The target is a terminase small subunit: MTEKEIKEEEQRITNLNEYYLELFCPPDEDNEGRKEFDKMKGLILNLARCEAGLEQLHEALQESGGIVLRHPRNPQLLKANPLNAEIVKQRAQMVNIMQMLERHLGSNADYEEDELNEFM

The starting design is a 69-residue minibinder: DEDYEEIYIFEISRLIKFAERKGFNPDELEEVDKEAKELYEMLAEADDEDDLYILDDKVYKLRRKIRNR

Here is the predicted structure of the unmutated complex.
């Protein structure tokens, strides 16, 4: 990768990291949640890195012709873009990271939502 | 050879929660719920990997829509 491409990827990761830090940050009053949040910042950065890679794959998908490619000599023949399989694999990794975060950070919010659902 | 159905079910549910945490108003949340329902239906009707790839593209677009709101 060129220095320009490295800087662009680092900025994408930084933006995504800030986004997820804001989404997962507990209220100021929640001292226990804040302790867990601080422990999870490395995993949040890994989520941001994984999603940044997924965005790069989707950009490459579009630049190469989208989800379905036409055969160059017979445009009636269609095939799936080979990048699709890599995108699905990267999404599975991203979901795994999200599941780990939910186990440590989302359980309190999920319990509150579950309590409300029980009244309904 | 993972269970893609479970992966996509989880992600779609989290997109709804991310919209809630980002402070979408009730009309915006109703739109996200409608889009999520369409994605769940596509997942249930998917027959092959090509259907899954189309679904994945739509999940990606919804994720970006919520993030960029």
């Amino acid at each position: 990768m060129t220095e320009k491409e490295i800087k662009e990827e680092e900025q994408r990761i930084t933006n995504l990291n800030e986004y997820y830090l804001e989404l997962f940050c507990p209220p100021d009053e929640d001292n226990e949640g804040r302790k867990e949040f601080d422990k999870m910042k490395g995993l949040i950065l890994n989520l941001a890195r994984c999603e940044a890679g997924l965005e790069q794959l989707h950009e490459a998908l579009q630049e190469s012709g989208g989800i379905v490619l036409r055969h160059p000599r017979n445009p009636q023949l269609l095939k799936a873009n080979p990048l699709n399989a890599e995108i699905v694999k990267q999404r599975a990794q991203m979901v795994n990271i999200m599941q780990m975060l939910e186990r440590h950070l989302g359980s309190n919010a999920d319990y509150e939502e579950d309590e409300l659902n029980e009244f309904m | 050879d993972e269970d893609y159905e479970e992966i996509y079910i989880f992600e779609i549910s989290r997109l709804i929660k991310f919209a809630e945490r980002k402070g979408f108003n009730p009309d915006e949340l109703e739109e996200v719920d409608k889009e999520a329902k369409e994605l769940y239906e596509m997942l249930a009707e998917a027959d092959d990997e090509d259907d899954l790839y189309i679904l994945d593209d739509k999940v990606y677009k919804l994720r970006r829509k919520i993030r960029n709101r």

The site is mostly helical. The binder's first helix lies along a hydrophobic stretch of the target formed by V88, A92, V95 and M98, and reaches across to target Y20 and L23. Its third helix runs from target I67 and A80, past H58, to the acidic E51 and E55. Between the two sits target R91, salt-bridged to binder E11 and D56.

Each candidate mutates the best design so far, called the baseline, and is compared with it. All structures and binding outcomes here are computer predictions, not measurements.

## A hydroxyl at position 10

What does F10->Y/V59->A do? It is predicted to be neutral. Binder Y10 keeps the phenylalanine's packing against target V95, M98 and Q99, and adds hydrogen bonds to E102 and the M98 backbone. Binder A59 gives up a glancing contact with target R91. The new bonds bring no net gain, and the baseline stays.

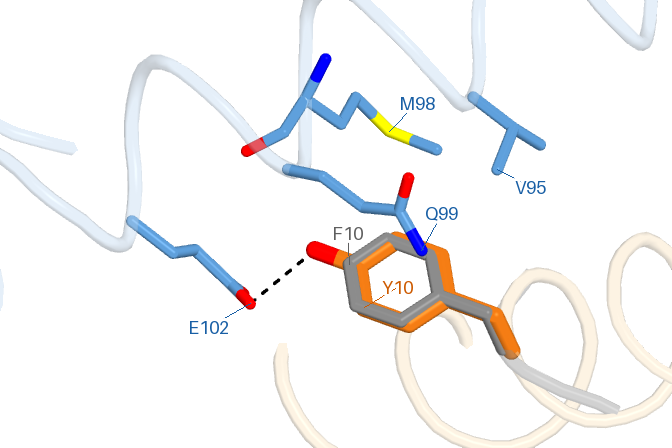
Binder F10->Y beside target V95, M98, Q99 and E102, with the old side chain gray, the new one orange and target residues blue. The close-ups each come from a single predicted structure, whose polar contacts are dashed; the discussion ignores those that don't recur across predictions.

## Neighbors on the first helix

How does F10->M/E11->Y fare? Predicted binding is much weaker. Binder M10 no longer reaches target M98. Binder Y11 spreads over target M94, V95 and M98 and hydrogen-bonds to R91, but cannot form the glutamate's salt bridge. Extra packing may be a poor trade for that charge pair, though either mutation could contribute.

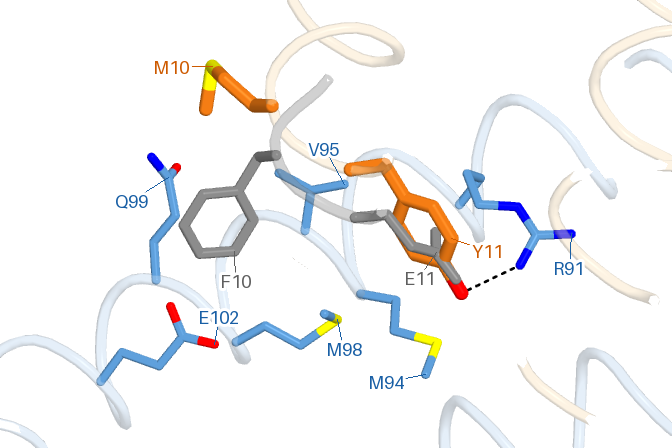
Binder F10->M/E11->Y with target R91, M94, V95, M98 and Q99.

## Moving a tyrosine

What if E11->Y comes with Y8->Q instead? The modelled interface deteriorates sharply. Binder Y8 rests against target R91, whereas Q8 only grazes it. The salt bridge from position 11 disappears again, and the binder shifts. Both candidates remove that charge, making it a reasonable suspect.

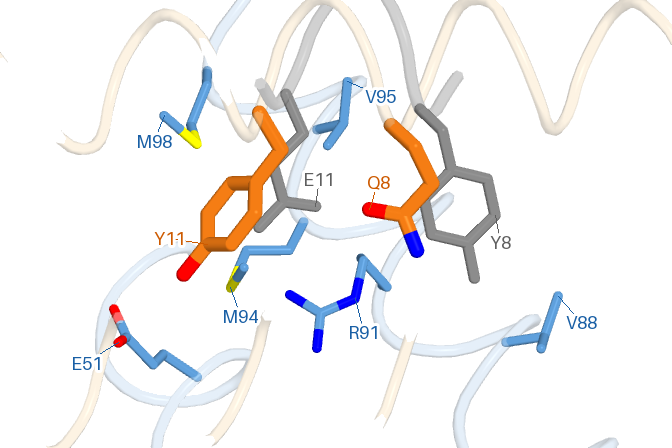
Binder Y8->Q/E11->Y with target V88, R91, M94, V95 and M98.

## Amides for charges

Can the amides of E11->N/R67->Q stand in for charged side chains? The pair is predicted to be strongly deleterious. Binder N11 loses the bridge to target R91, while Q67 gives up both packing on target L16 and Y19 and bridges to E51 and E55. The binder moves, and its F18 leaves target Y20 and L23. Lost charge pairing is a plausible cause.

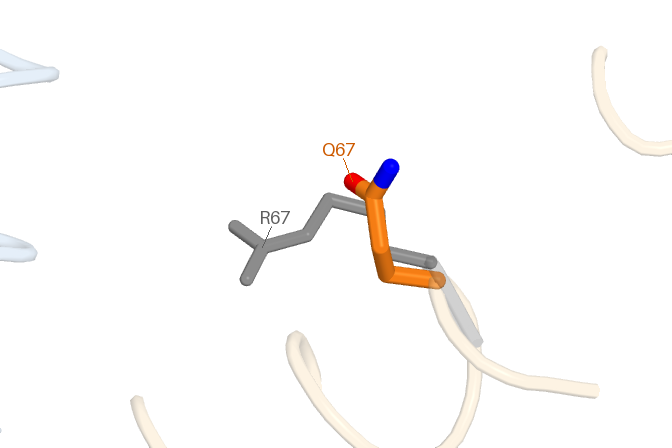
Binder R67->Q, with the old binder overlaid on the new pose and no target residue near enough to draw.

## Like for like on the third helix

Does D50->E/R64->K make a difference? Predicted binding is essentially unchanged. Binder D50 and R64 only brush target A80 and E55, respectively. The longer E50 reaches target V68, and K64 has no stable partner. Keeping the same charges at such peripheral positions probably disturbs little.

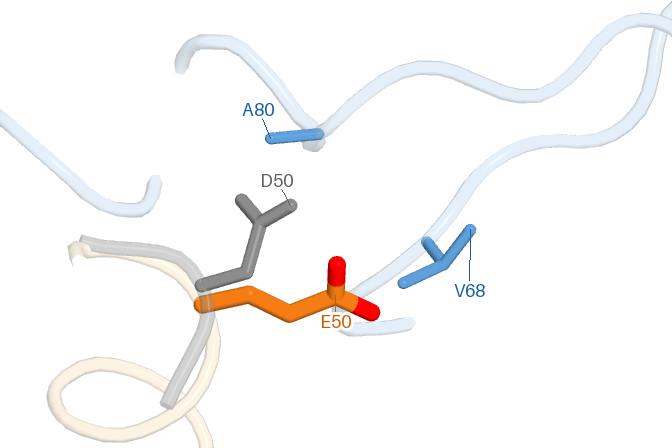
Binder D50->E near target V68 and A80.

## Replacing two arginines

What happens with R14->P/R21->E? The modelled interface deteriorates badly. Binder P14 touches target Y111 but loses the salt bridge to E102. Binder E21 abandons the arginine's packing and backbone hydrogen bond with target L23. Proline also lacks the backbone NH that a helix uses for hydrogen bonding, so it may distort this segment.

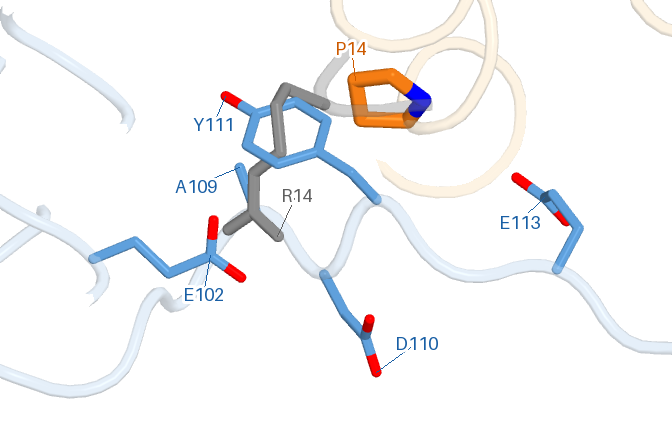
Binder R14->P with target E102, D110 and Y111.

## Alanine at position 53

How does the design respond to Y53->A/R64->K? Predicted binding becomes far weaker. The binder's Y53 ring covers target A80, N84 and V88, while alanine only skims I67 and N84. Since R64->K has already appeared in a neutral pair, the missing ring is the likelier cause on this baseline.

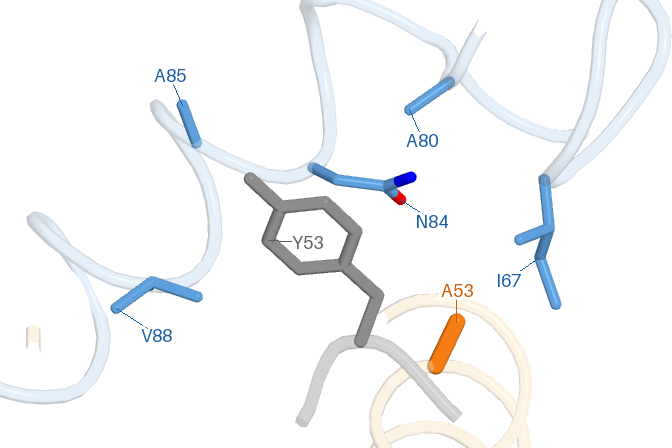
Binder Y53->A with target I67, A80, N84 and V88.

## Reversing a charge

Where does E11->R/R21->K lead? It is predicted to be severely deleterious. The binder cannot be placed reliably, so there are no new contacts to interpret. Arginine at binder position 11 would face target R91 with a like charge, which suggests repulsion, although replacing binder R21 may also cost its hold on target L23.

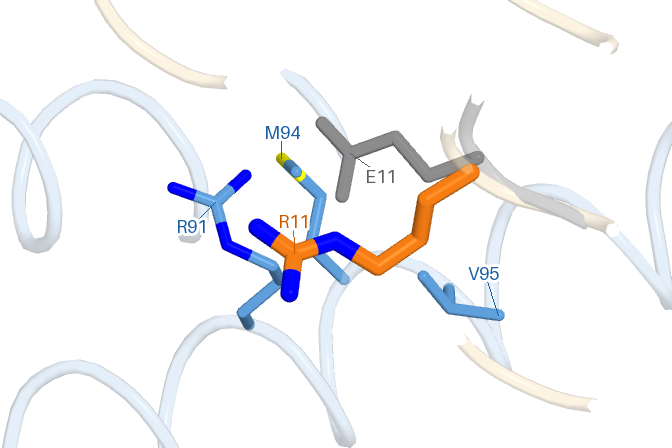
Binder E11->R laid onto the earlier design's pose, beside target R91, M94 and V95.

## Asparagine and valine

What comes of S13->N/D57->V? Predicted binding is weaker. Binder position 13 has no lasting target contact before or after. Binder V57 sits against target I67 as the aspartate does, and binder Y53 and I54 now join it there. The contacts do not explain the decline.

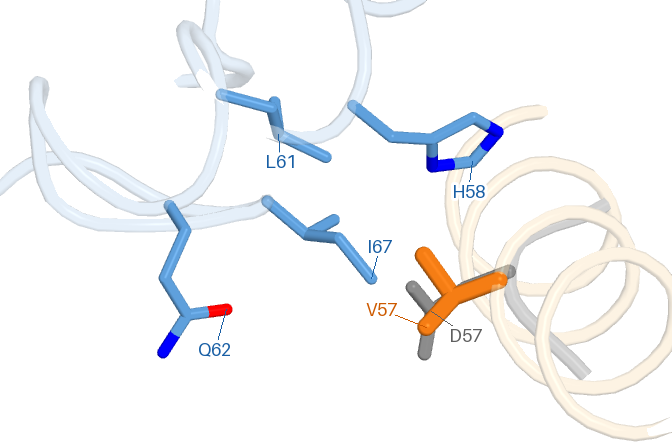
Binder D57->V with target H58, L61, Q62 and I67.

## Around target R91

What is the effect of Y8->R/D56->S? Predicted binding is much weaker, and no dependable pose emerges. In the baseline, binder Y8 and D56 both press against target R91, with D56 forming a salt bridge. Adding a positive charge while removing a negative one plausibly makes this pocket inhospitable to the target's arginine.

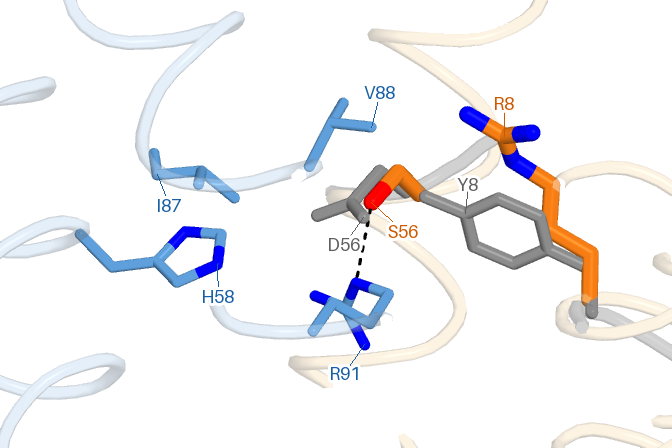
Binder Y8->R/D56->S with target H58, I87, V88 and R91.

## Both ends of the chain

Does E2->K/R67->Y tip the balance? The pair is predicted to be neutral. Binder K2 finds target A92, where E2 has no regular partner, while Y67 loses the arginine's contacts. The pose shifts, and binder R14 leaves target E102 for Y20 and E51. This rearrangement may compensate for the loss of R67.

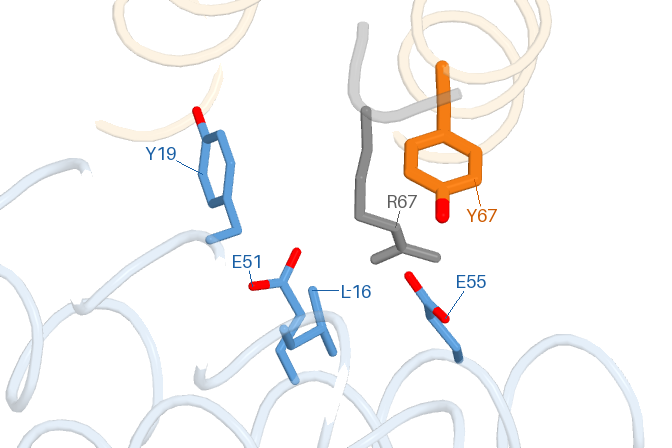
Binder R67->Y with target L16, Y19, E51 and E55.

## Smaller side chains at 8 and 64

What about Y8->V/R64->S? The modelled interface deteriorates greatly. Binder V8 scarcely reaches target R91, and S64 loses a faint contact with target E55. A new hydrogen bond from binder Y4 to R91 does not rescue the candidate. Every replacement of Y8 accompanies a large predicted loss, suggesting that its ring matters, though none is tested alone.

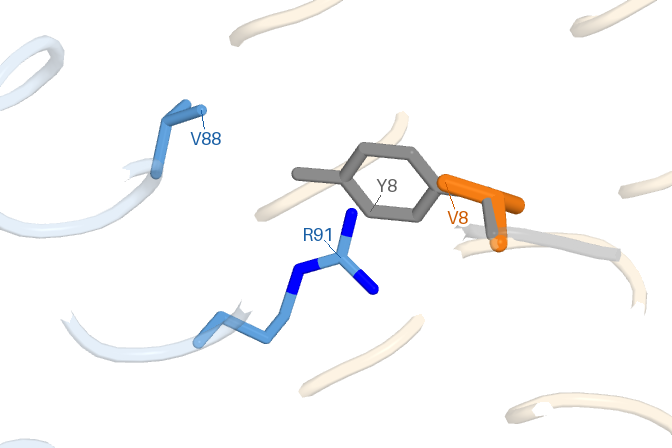
Binder Y8->V beside target V88 and R91.

## Leucine at position 53

How does Y53->L/R64->A compare with the baseline? It is predicted to be strongly deleterious. Binder L53 contacts target I67 and N84 but misses A80 and V88, and A64 stays clear of the target. In this setting, hydrophobicity without the tyrosine's reach seems insufficient, although losing the charge at binder position 64 could also count.

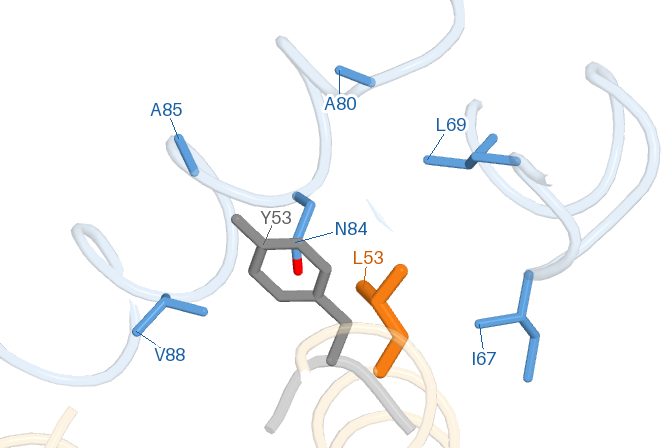
Binder Y53->L with target I67, A80, N84 and V88.

## Adjacent polar residues

What does S13->N/R14->K bring? Predicted binding is stronger, and both mutations enter the baseline. Binder N13 has no consistent target contact, and K14 preserves the salt bridge to target E102. Elsewhere, binder E11 moves its packing from target R91 to V95, and binder Y60 loses target E55. These small changes offer no clear explanation for the gain.

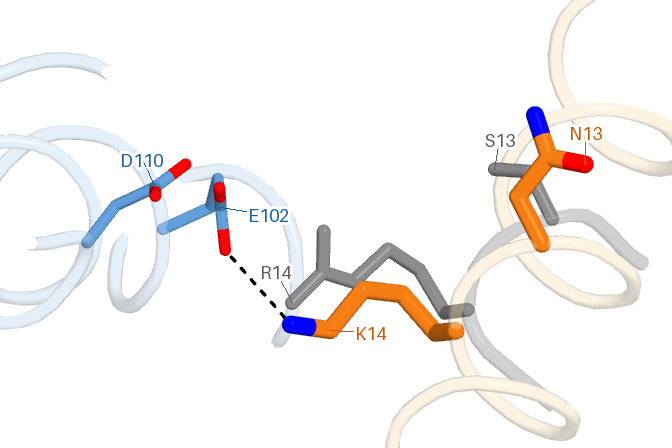
Binder S13->N/R14->K with target E102 and D110.

## Hydrophobic residues for acids

How does this baseline take E2->M/D50->I? The modelled interface improves, and both mutations are carried forward. Binder M2, in the opening loop, lies against target V95 and Q99, where the glutamate has no persistent contact. Binder I50 turns a marginal touch on target A80 into packing. The pose shifts too, taking binder F18 from target Y20 and L23 to Y19. Covering more nonpolar surface probably helps, but neither mutation can be credited alone.

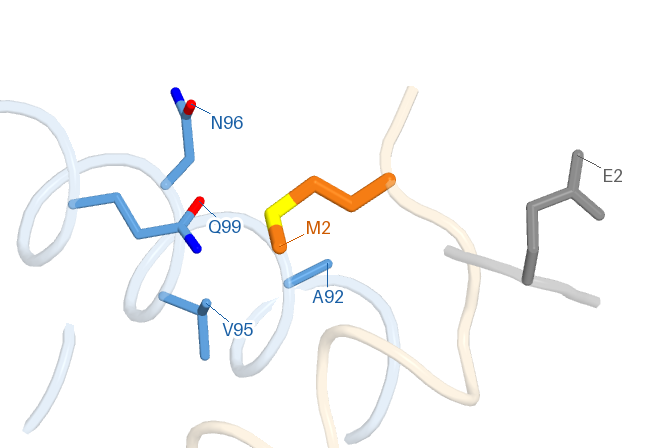
Binder E2->M with target A92, V95, N96 and Q99, the old binder overlaid on the new pose.

## Positions 53 and 63

What does Y53->A/R63->K do in this background? Predicted binding is about the same, so the baseline stays. Binder A53 loses target A80 and V88 but nestles against I67 and N84. Binder K63 keeps the bridge to target E51 and hydrogen-bonds to Y20, though it approaches the positive R91. The contrast with the earlier Y53->A candidate may reflect binder I50 now covering target A80, the shifted pose, or compensation by K63.

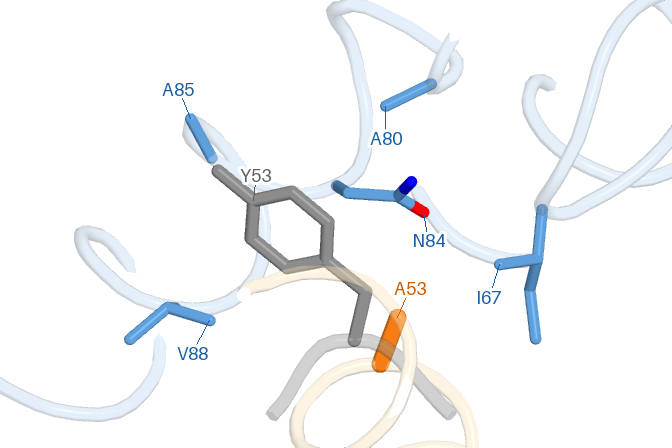
Binder Y53->A among target I67, A80, N84, A85 and V88.

## What the target wants

The best design overall carries E2->M/S13->N/R14->K/D50->I and has a confidently modelled interface, with stronger predicted binding than the start: DMDYEEIYIFEINKLIKFAERKGFNPDELEEVDKEAKELYEMLAEADDEIDLYILDDKVYKLRRKIRNR

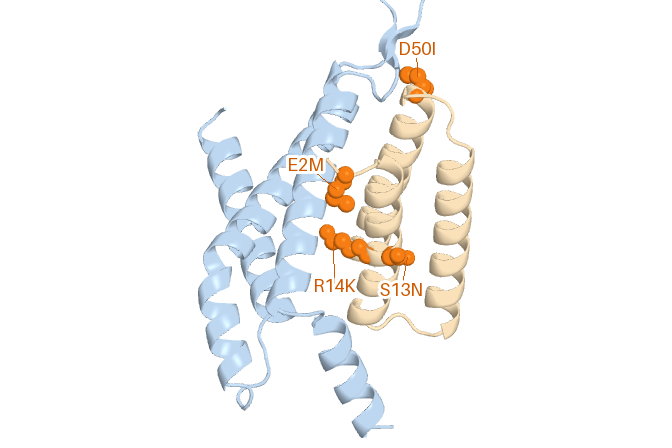
The final complex, with the target pale blue, the binder pale orange and side chains that differ from the start as orange spheres.

Above all, the predictions favor an acidic and aromatic cradle for target R91: binder E11 and D56 for salt bridges, and Y8 for packing. Every candidate that alters this group has much weaker predicted binding, though mutations always come in pairs and individual roles are inferred.

Around that center, they favor nonpolar coverage. Binder M2, Y4, I7 and F10 line the target helix from V88 to Q99, while binder I50 and Y53 cover the patch around target A80. Tyrosine appears acceptable at position 10 and is the safer choice at 53, where its importance seems to depend on context.

Toward the edges, the favored design keeps charged partners. Binder R21, R63 and R67 pair with target E112, E51 and E55, respectively, although R67 appears replaceable. Binder D57 hydrogen-bonds to target Q62, and binder K14 ends up bonded to target Y20 in place of E102.

The predictions argue against positive charge at binder positions 8 and 11, proline within the first helix, and giving up a salt bridge to target R91 for extra packing.